# A minibinder against a DUF3768 domain protein

The starting design was a 65-residue minibinder set against a DUF3768 domain-containing protein from an unclassified Novosphingobium. Every structure and outcome described here was computed, and none was measured in a laboratory.

Target sequence: MRPRRSNRKLRPTQQHRRPSRLRNLVRGDGGCSQQWNEIIMTDHGTATCNEVPRAEAIARLNDQLRKTGMGGTIVITQNVLRISGFDAVTLAAALANYDEFDSDNDPHGERDFGDLTLFGHNLLFKIDYYDSRMEFGSDDPADAEATQRVLTVLLSSDW

Starting binder: MERLFKQVKESAERFDIKEVRREGNKVIVRTKSGKESEAELEDPEDRYTIVVTKEGNINFIRVIN

A model of the two together, with the target as the first chain:
């Protein structure tokens, strides 16, 4: 019954304070980017890294940010920072090791949302895709060059 | 902006960091393993910390409301 939107809900992030422009740029290895419209295994050509499914192309960029901090911005809320026992190294490790994606919490295969129990609290992370000016949603979240990718960690109770 | 840069330098002291430098409104952090990351400091009211993972990756973590 759900709409066939790949990753971007209409303006759900407009209710939070607009993030300052932050560039945690990837040095070196540009991943496959560009919109991938379909799996291409034709008699003419062979699949290349540019031929991955669109959702998986997006998910790989999200993985890079979640696991390494590169390719976007990691943001926490004040309420997360104020948790007794909060530790940024512990948080970064938990994000990097997170792999509990399934059809219930990741129905589009973009790996852009998850929940964590950490520091005695229920947290969640979500990744939002903005255009290069941080004004609207990205037109193409699979295009890292056109997308400002923001991973936000917040208390589940604050969502 | 000097406060933000100082904040980043202070948070980096916990890690094996070779260099923290500023280029205009950018802060650049490099580990001894050679990994480098940068952040553009735009709002003087922002708060930042950094973390370096076991793999040597540099995360700039910004605090929002």

The binder's fifth strand paired with a target strand, its residues 62 and 64 forming backbone hydrogen bonds with target Ile74, Ile76 and Gln78. Nearby, binder Phe15 and Val51 rested against the target helix bearing Val89. Salt bridges joined binder Arg14 to target Asp87, and binder Glu36 and Glu38 to target Arg27. Each mutant was built on the best design so far, the baseline, and compared with it.

## A39Q + T53I

Ala39, in the binder's third strand, lay against target Leu22, while Thr53, in the fourth, had no persistent partner. The variant was predicted to lose affinity. It could not be placed reliably on the target, leaving the responsible substitution unknown.

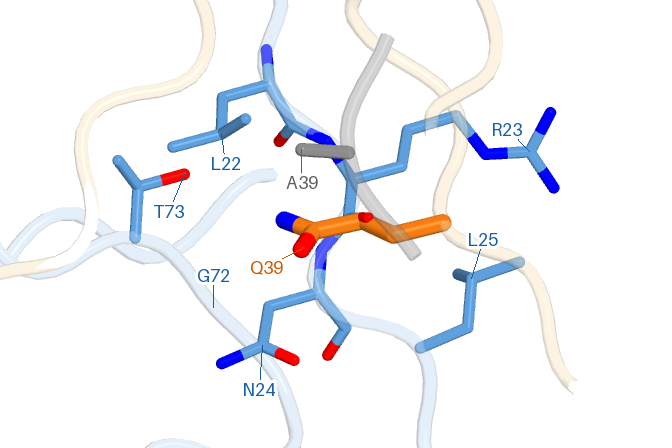
A39Q overlaid on the earlier binding position near target Leu22, Arg23 and Asn24, with the old side chain gray, the new one orange and target residues blue. The close-ups each come from a single predicted structure, whose polar contacts are dashed; the description keeps to bonds found in a majority of the models.

## D16G + I58F

Binder loop residue Asp16 made no lasting contact, and fifth-strand Ile58 only grazed target Asn24 and Thr68. In the model, the pair left the binder worse at binding. No dependable complex emerged, so the contacts offered no explanation.

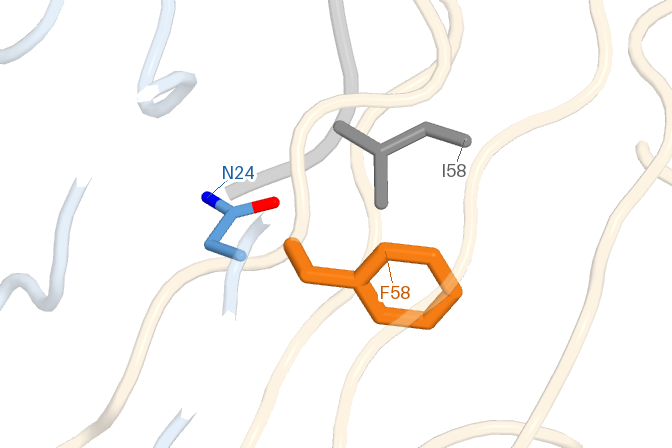
I58F overlaid on the earlier binding position, beside target Asn24.

## F15Y + I64Y

Binder Phe15 touched target Val89 from a loop, and Ile64 lay against target Val75 and Thr77 within the strand pairing. These two tyrosines were expected to worsen binding. The arrangement became uncertain; an added hydroxyl or a bulky ring may have suited these close contacts poorly.

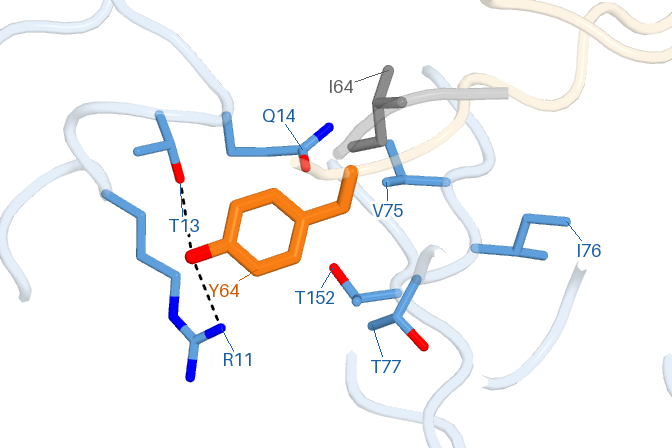
I64Y with target Val75, Ile76 and Thr77.

## R14H + A39V + R62K

Arg14, in the binder's helix, paired with target Asp87, and Ala39 touched target Leu22. Arg62 met target Pro19 and Ser20 besides pairing through its backbone. Predicted association was on par with the baseline, which was retained. All these side-chain contacts disappeared, but Lys62 preserved the backbone bonds, suggesting that those mattered more.

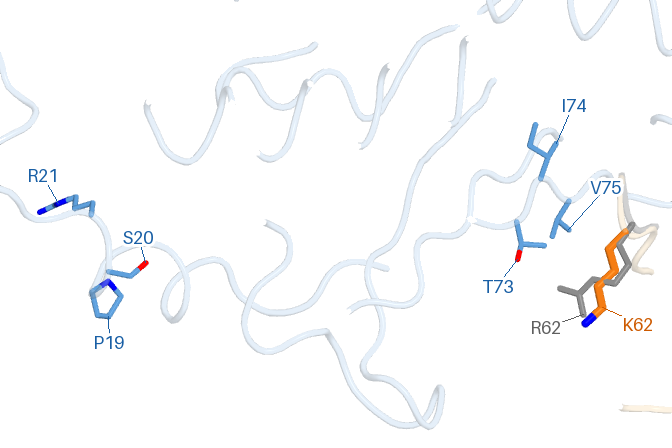
R62K with target Pro19, Ser20 and Ile74.

## N59Q + R62K

Fifth-strand Asn59 hydrogen-bonded to the backbone of target Gly69, while Arg62 again lay by target Pro19 and Ser20. This variant was predicted to gain affinity and became the baseline. Gln59 bonded to the backbone of target Thr68 and nestled against Thr68 and Gly69, while binder Asn57 lost its hold on Thr68. Lys62 kept the strand pairing. Glutamine's extra reach plausibly helped, although it was not tested alone.

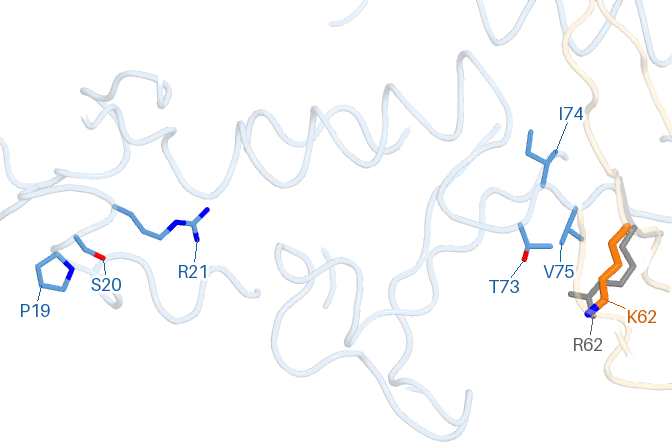
R62K beside target Ser20, Ile74 and Val75.

## N57Y

Asn57, in the binder's fifth strand, now lacked a stable partner. In the model, tyrosine made the binder better at binding, and it was carried forward. Tyr57 lay against target Thr68 and Met70, where its broad ring probably covered nonpolar surface beyond asparagine's reach.

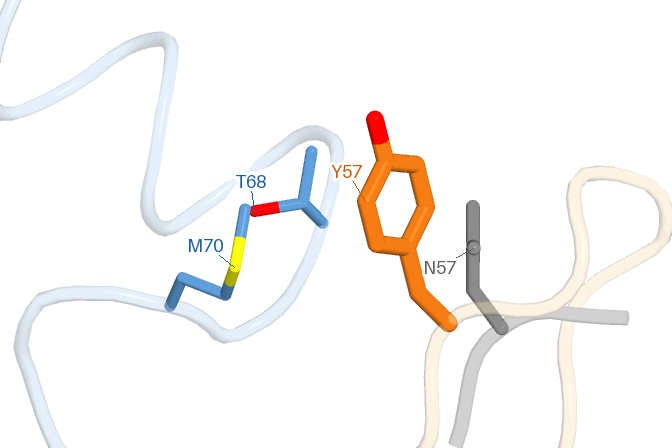
N57Y with target Thr68 and Met70.

## S11A

Ser11, in the binder's helix, had no persistent contact with the target. Replacing it with alanine was expected to worsen binding greatly. Ala11 made no contact either, so the interface did not explain the loss.

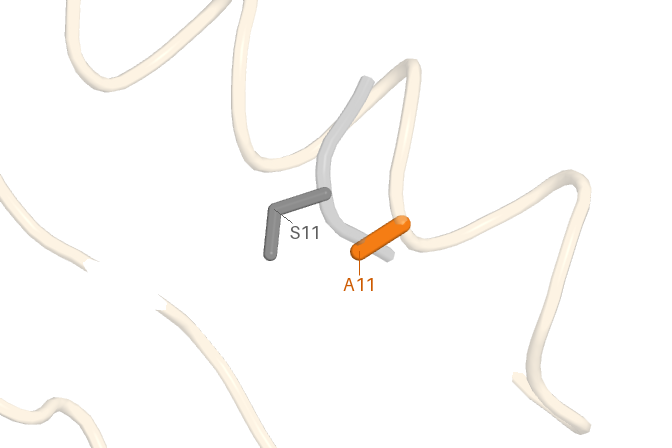
S11A with the old binder overlaid on the new position and no target residue close enough to draw.

## S11A + D43E

Neither Ser11 nor binder loop residue Asp43 engaged the target consistently. Predicted association was strongly disfavored relative to the baseline. No reliable complex formed, and since S11A alone had fared badly, little could be inferred about Glu43.

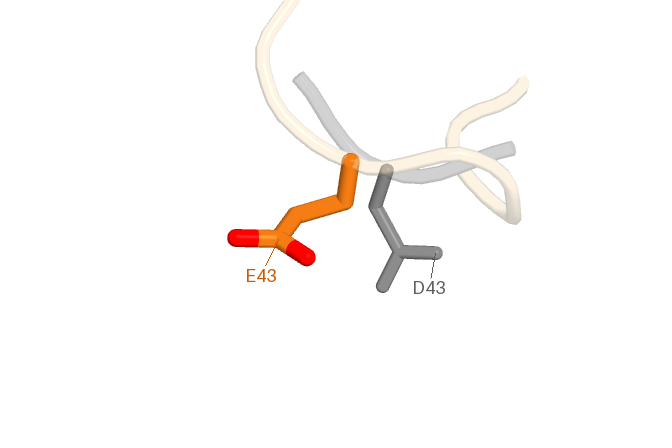
D43E, with no target residue near enough to show.

## R47Y

Binder loop residue Arg47 hydrogen-bonded to target Gln78. The tyrosine variant was predicted to lose affinity. Tyr47 found no lasting partner, perhaps because its rigid ring could not reproduce arginine's flexible polar contact in this arrangement.

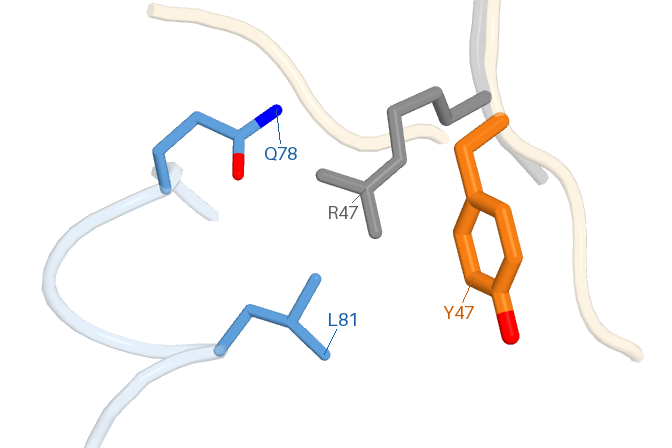
R47Y with target Gln78 and Leu81.

## I61A + N65K

Fifth-strand Ile61 rested on target Ile74 and Ile76, and the binder's terminal Asn65 brushed target Gln78. In the model, the pair left the binder far worse at binding. It docked differently, with Ala61 at target Val75 and Thr77 and Lys65 at target Gly69. Removing isoleucine's hydrophobic bulk may have cost the strand its anchor, though the lysine could have contributed.

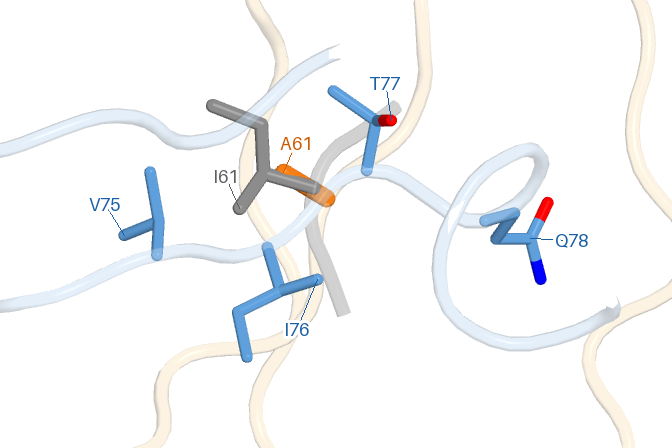
I61A near target Val75, Ile76 and Thr77, with the old binder overlaid on the new position.

## R14I + Y57M

Binder Arg14 formed the salt bridge with target Asp87, and Tyr57 covered target Thr68 and Met70. Replacing both was expected to worsen binding sharply. The mutant had no dependable placement, possibly because it gave up a charge pair and an aromatic contact at once.

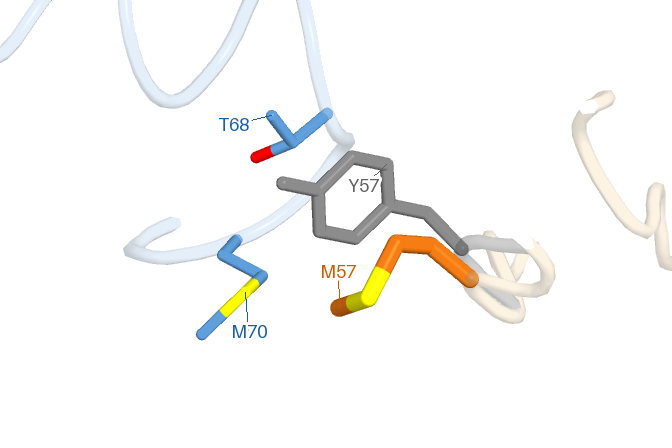
Y57M with target Thr68 and Met70.

## D43E + T49Q

Binder Asp43 and fourth-strand Thr49 both lacked regular partners. Predicted association was favored over the baseline, and both substitutions were kept. The binder shifted: Gln49 reached target Leu81 and Arg14 added contact with target Val89, while Arg47 lost its bond to target Gln78. Glu43 remained unengaged. The longer side chain at 49 may have supplied useful packing, but its effect was not isolated.

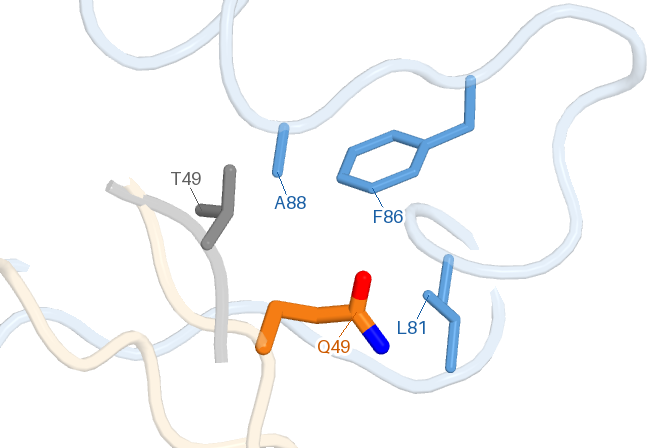
T49Q near target Leu81, Phe86 and Ala88, with the old binder overlaid on the new position.

## N25L + V51Y

Binder loop residue Asn25 had no stable contact, whereas fourth-strand Val51 sat against target Ala88 and Val89. The variant was predicted to lose affinity. Leu25 stayed unengaged, and Tyr51 extended to target Ala92. The binder moved, gaining contacts along target residues 25 to 27 but pulling its Tyr57 and Gln59 away from target Thr68. The large ring may have levered it out of a better fit.

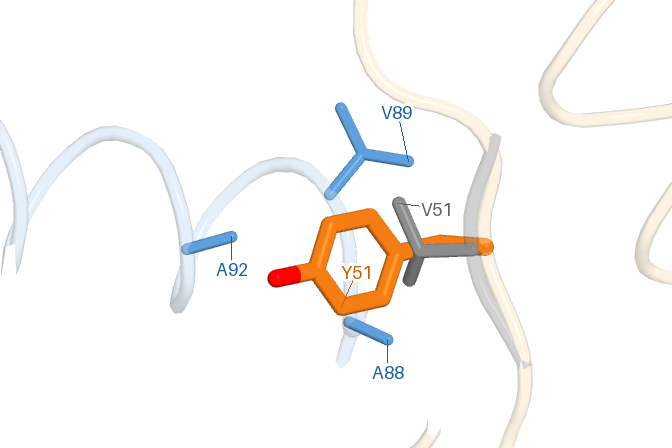
V51Y near target Ala88, Val89 and Ala92, with the old binder overlaid on the new position.

## S11A + E13K + R47N

In the binder's helix, Ser11 now grazed target Val89 and Glu13 had no partner; Arg47 was also free. In the model, the three substitutions left the binder better at binding, and all were adopted. Ala11 and Lys13 made no steady contact, and Asn47 only brushed target Gln78, leaving the gain unexplained. The contrast with the earlier S11A mutants suggested that its effect depended on the surrounding sequence.

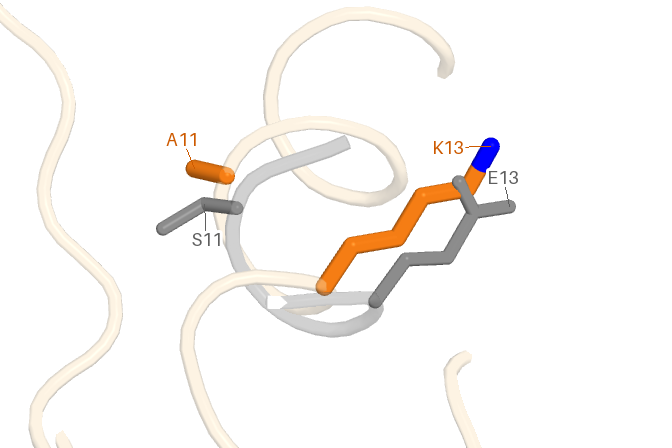
S11A and E13K with the old binder overlaid on the new position and no target residue close enough to draw.

## R14I + Q59F

Binder Arg14 engaged target Asp87 and Val89, while Gln59 met target Thr68 and Gly69. This pair was expected to worsen binding. Ile14 only skimmed Val89. Phe59 spread across target Lys67, Thr68, Gly69, Ile74 and Ala92 as the binder shifted, and Ile64 left target Thr77. Broader nonpolar contact apparently failed to repay the lost salt bridge and hydrogen bond.

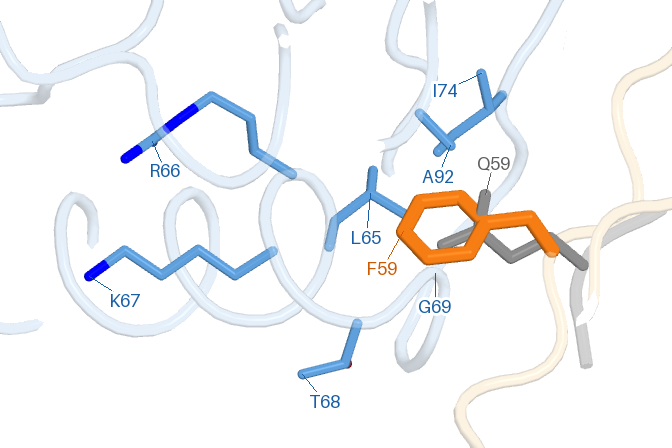
Q59F with target Lys67, Thr68, Gly69, Ile74 and Ala92.

## F60M + V63A

In the binder's fifth strand, Phe60 lightly touched target Ile74, and Val63 fitted against target Ile76, Gln78 and Leu81. Predicted association was strongly disfavored. Met60 retained the light contact, but Ala63 scarcely reached its partners, and Ile64 lost target Thr77. Although Gln49 gained target Ala88, an underfilled site at 63 was a likely cause, with Met60 possibly contributing.

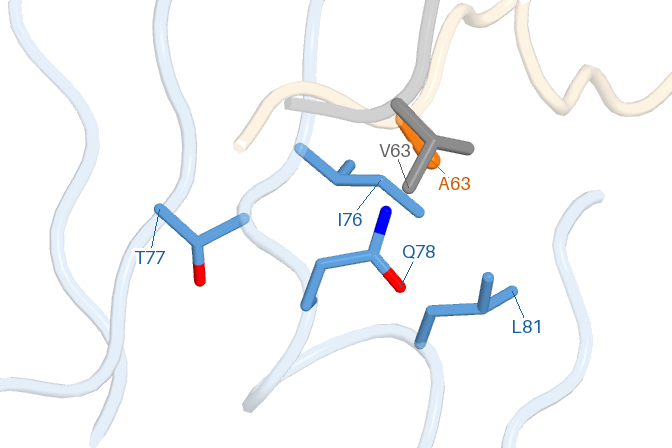
V63A with target Ile76, Gln78 and Leu81.

## I50A

Ile50, in the binder's fourth strand, had no persistent target contact. The alanine variant was predicted to gain affinity and became the baseline. Ala50 was equally unengaged, but the binder shifted and Glu43 reached target Ser20. The benefit was presumably indirect, perhaps through altered packing within the binder.

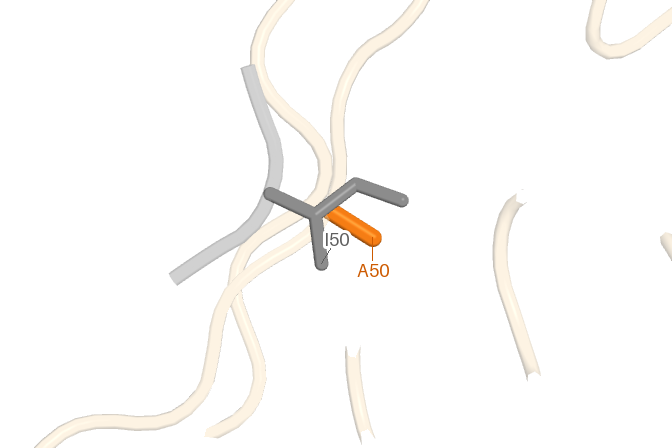
I50A with the old binder overlaid on the new position and no target residue close enough to draw.

## E36V + Y57F

Third-strand Glu36 formed a salt bridge with target Arg27, and Tyr57 lay against target Val26, Thr68 and Met70. In the model, the pair left the binder no better or worse at binding, so the baseline stood. The binder shifted, losing the salt bridge, the Val26 contact and Glu43's contact with target Ser20. Phe57 still covered Thr68 and Met70, suggesting that the ring mattered more than its hydroxyl.

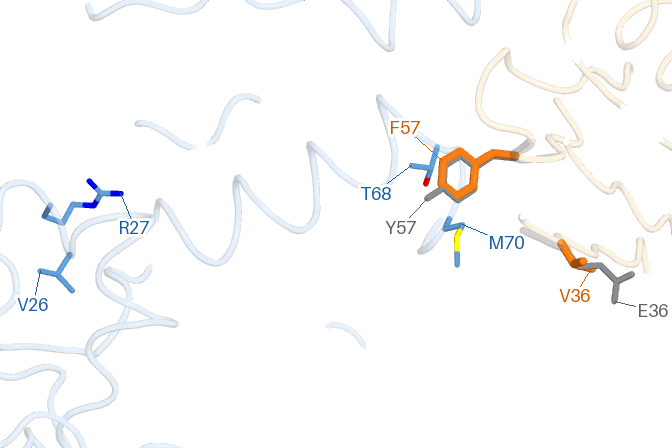
Y57F and E36V with target Val26, Arg27, Thr68 and Met70.

## The resulting design

The best design was the I50A mutant, carrying S11A + E13K + D43E + R47N + T49Q + I50A + N57Y + Q59 in place of Asn59 + R62K. Its predicted binding was far better than that of the start, and its interface was modelled with confidence.

Final binder: MERLFKQVKEAAKRFDIKEVRREGNKVIVRTKSGKESEAELEEPEDNYQAVVTKEGYIQFIKVIN

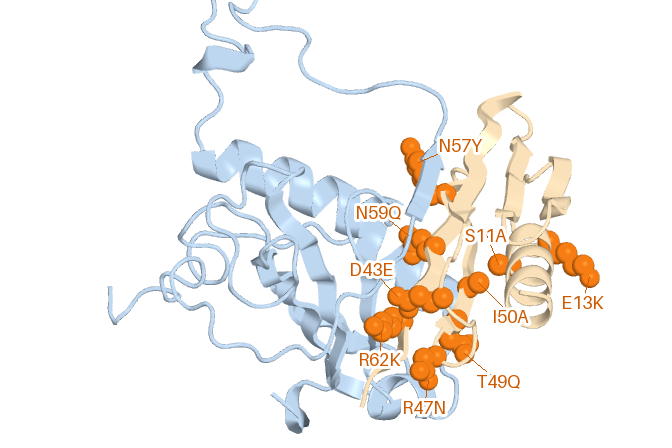
The final complex, with the target pale blue, the binder pale orange and side chains that differ from the start as orange spheres.

## What this target wants from a binder

The predictions favored a binder strand paired with target residues 74 to 78 through the backbone of positions 62 and 64. They favored branched hydrophobic side chains along it: Ile61 against target Ile74 and Ile76, Val63 against target Ile76, Gln78 and Leu81, and Ile64 against target Val75 and Thr77. Position 62 accepted arginine or lysine.

Beside that strand, the preferred designs had an aromatic ring at 57 over target Thr68 and Met70, and a glutamine at 59 bonded to the Thr68 backbone. Gln49 reached target Leu81, while compact Val51 and Phe15 met the helix around target Val89. Arg14 remained paired with target Asp87, although that salt bridge and the one from binder Glu36 were each lost in a mutant with no net predicted cost.

The predictions disfavored mutants with alanine at 61 or 63, isoleucine at 14, or new aromatic rings at 47, 51, 58, 59 or 64, though all but R47Y came with another substitution. More contact was not always better, and positions away from the interface, such as 11 and 50, had to be judged in the context of the whole binder.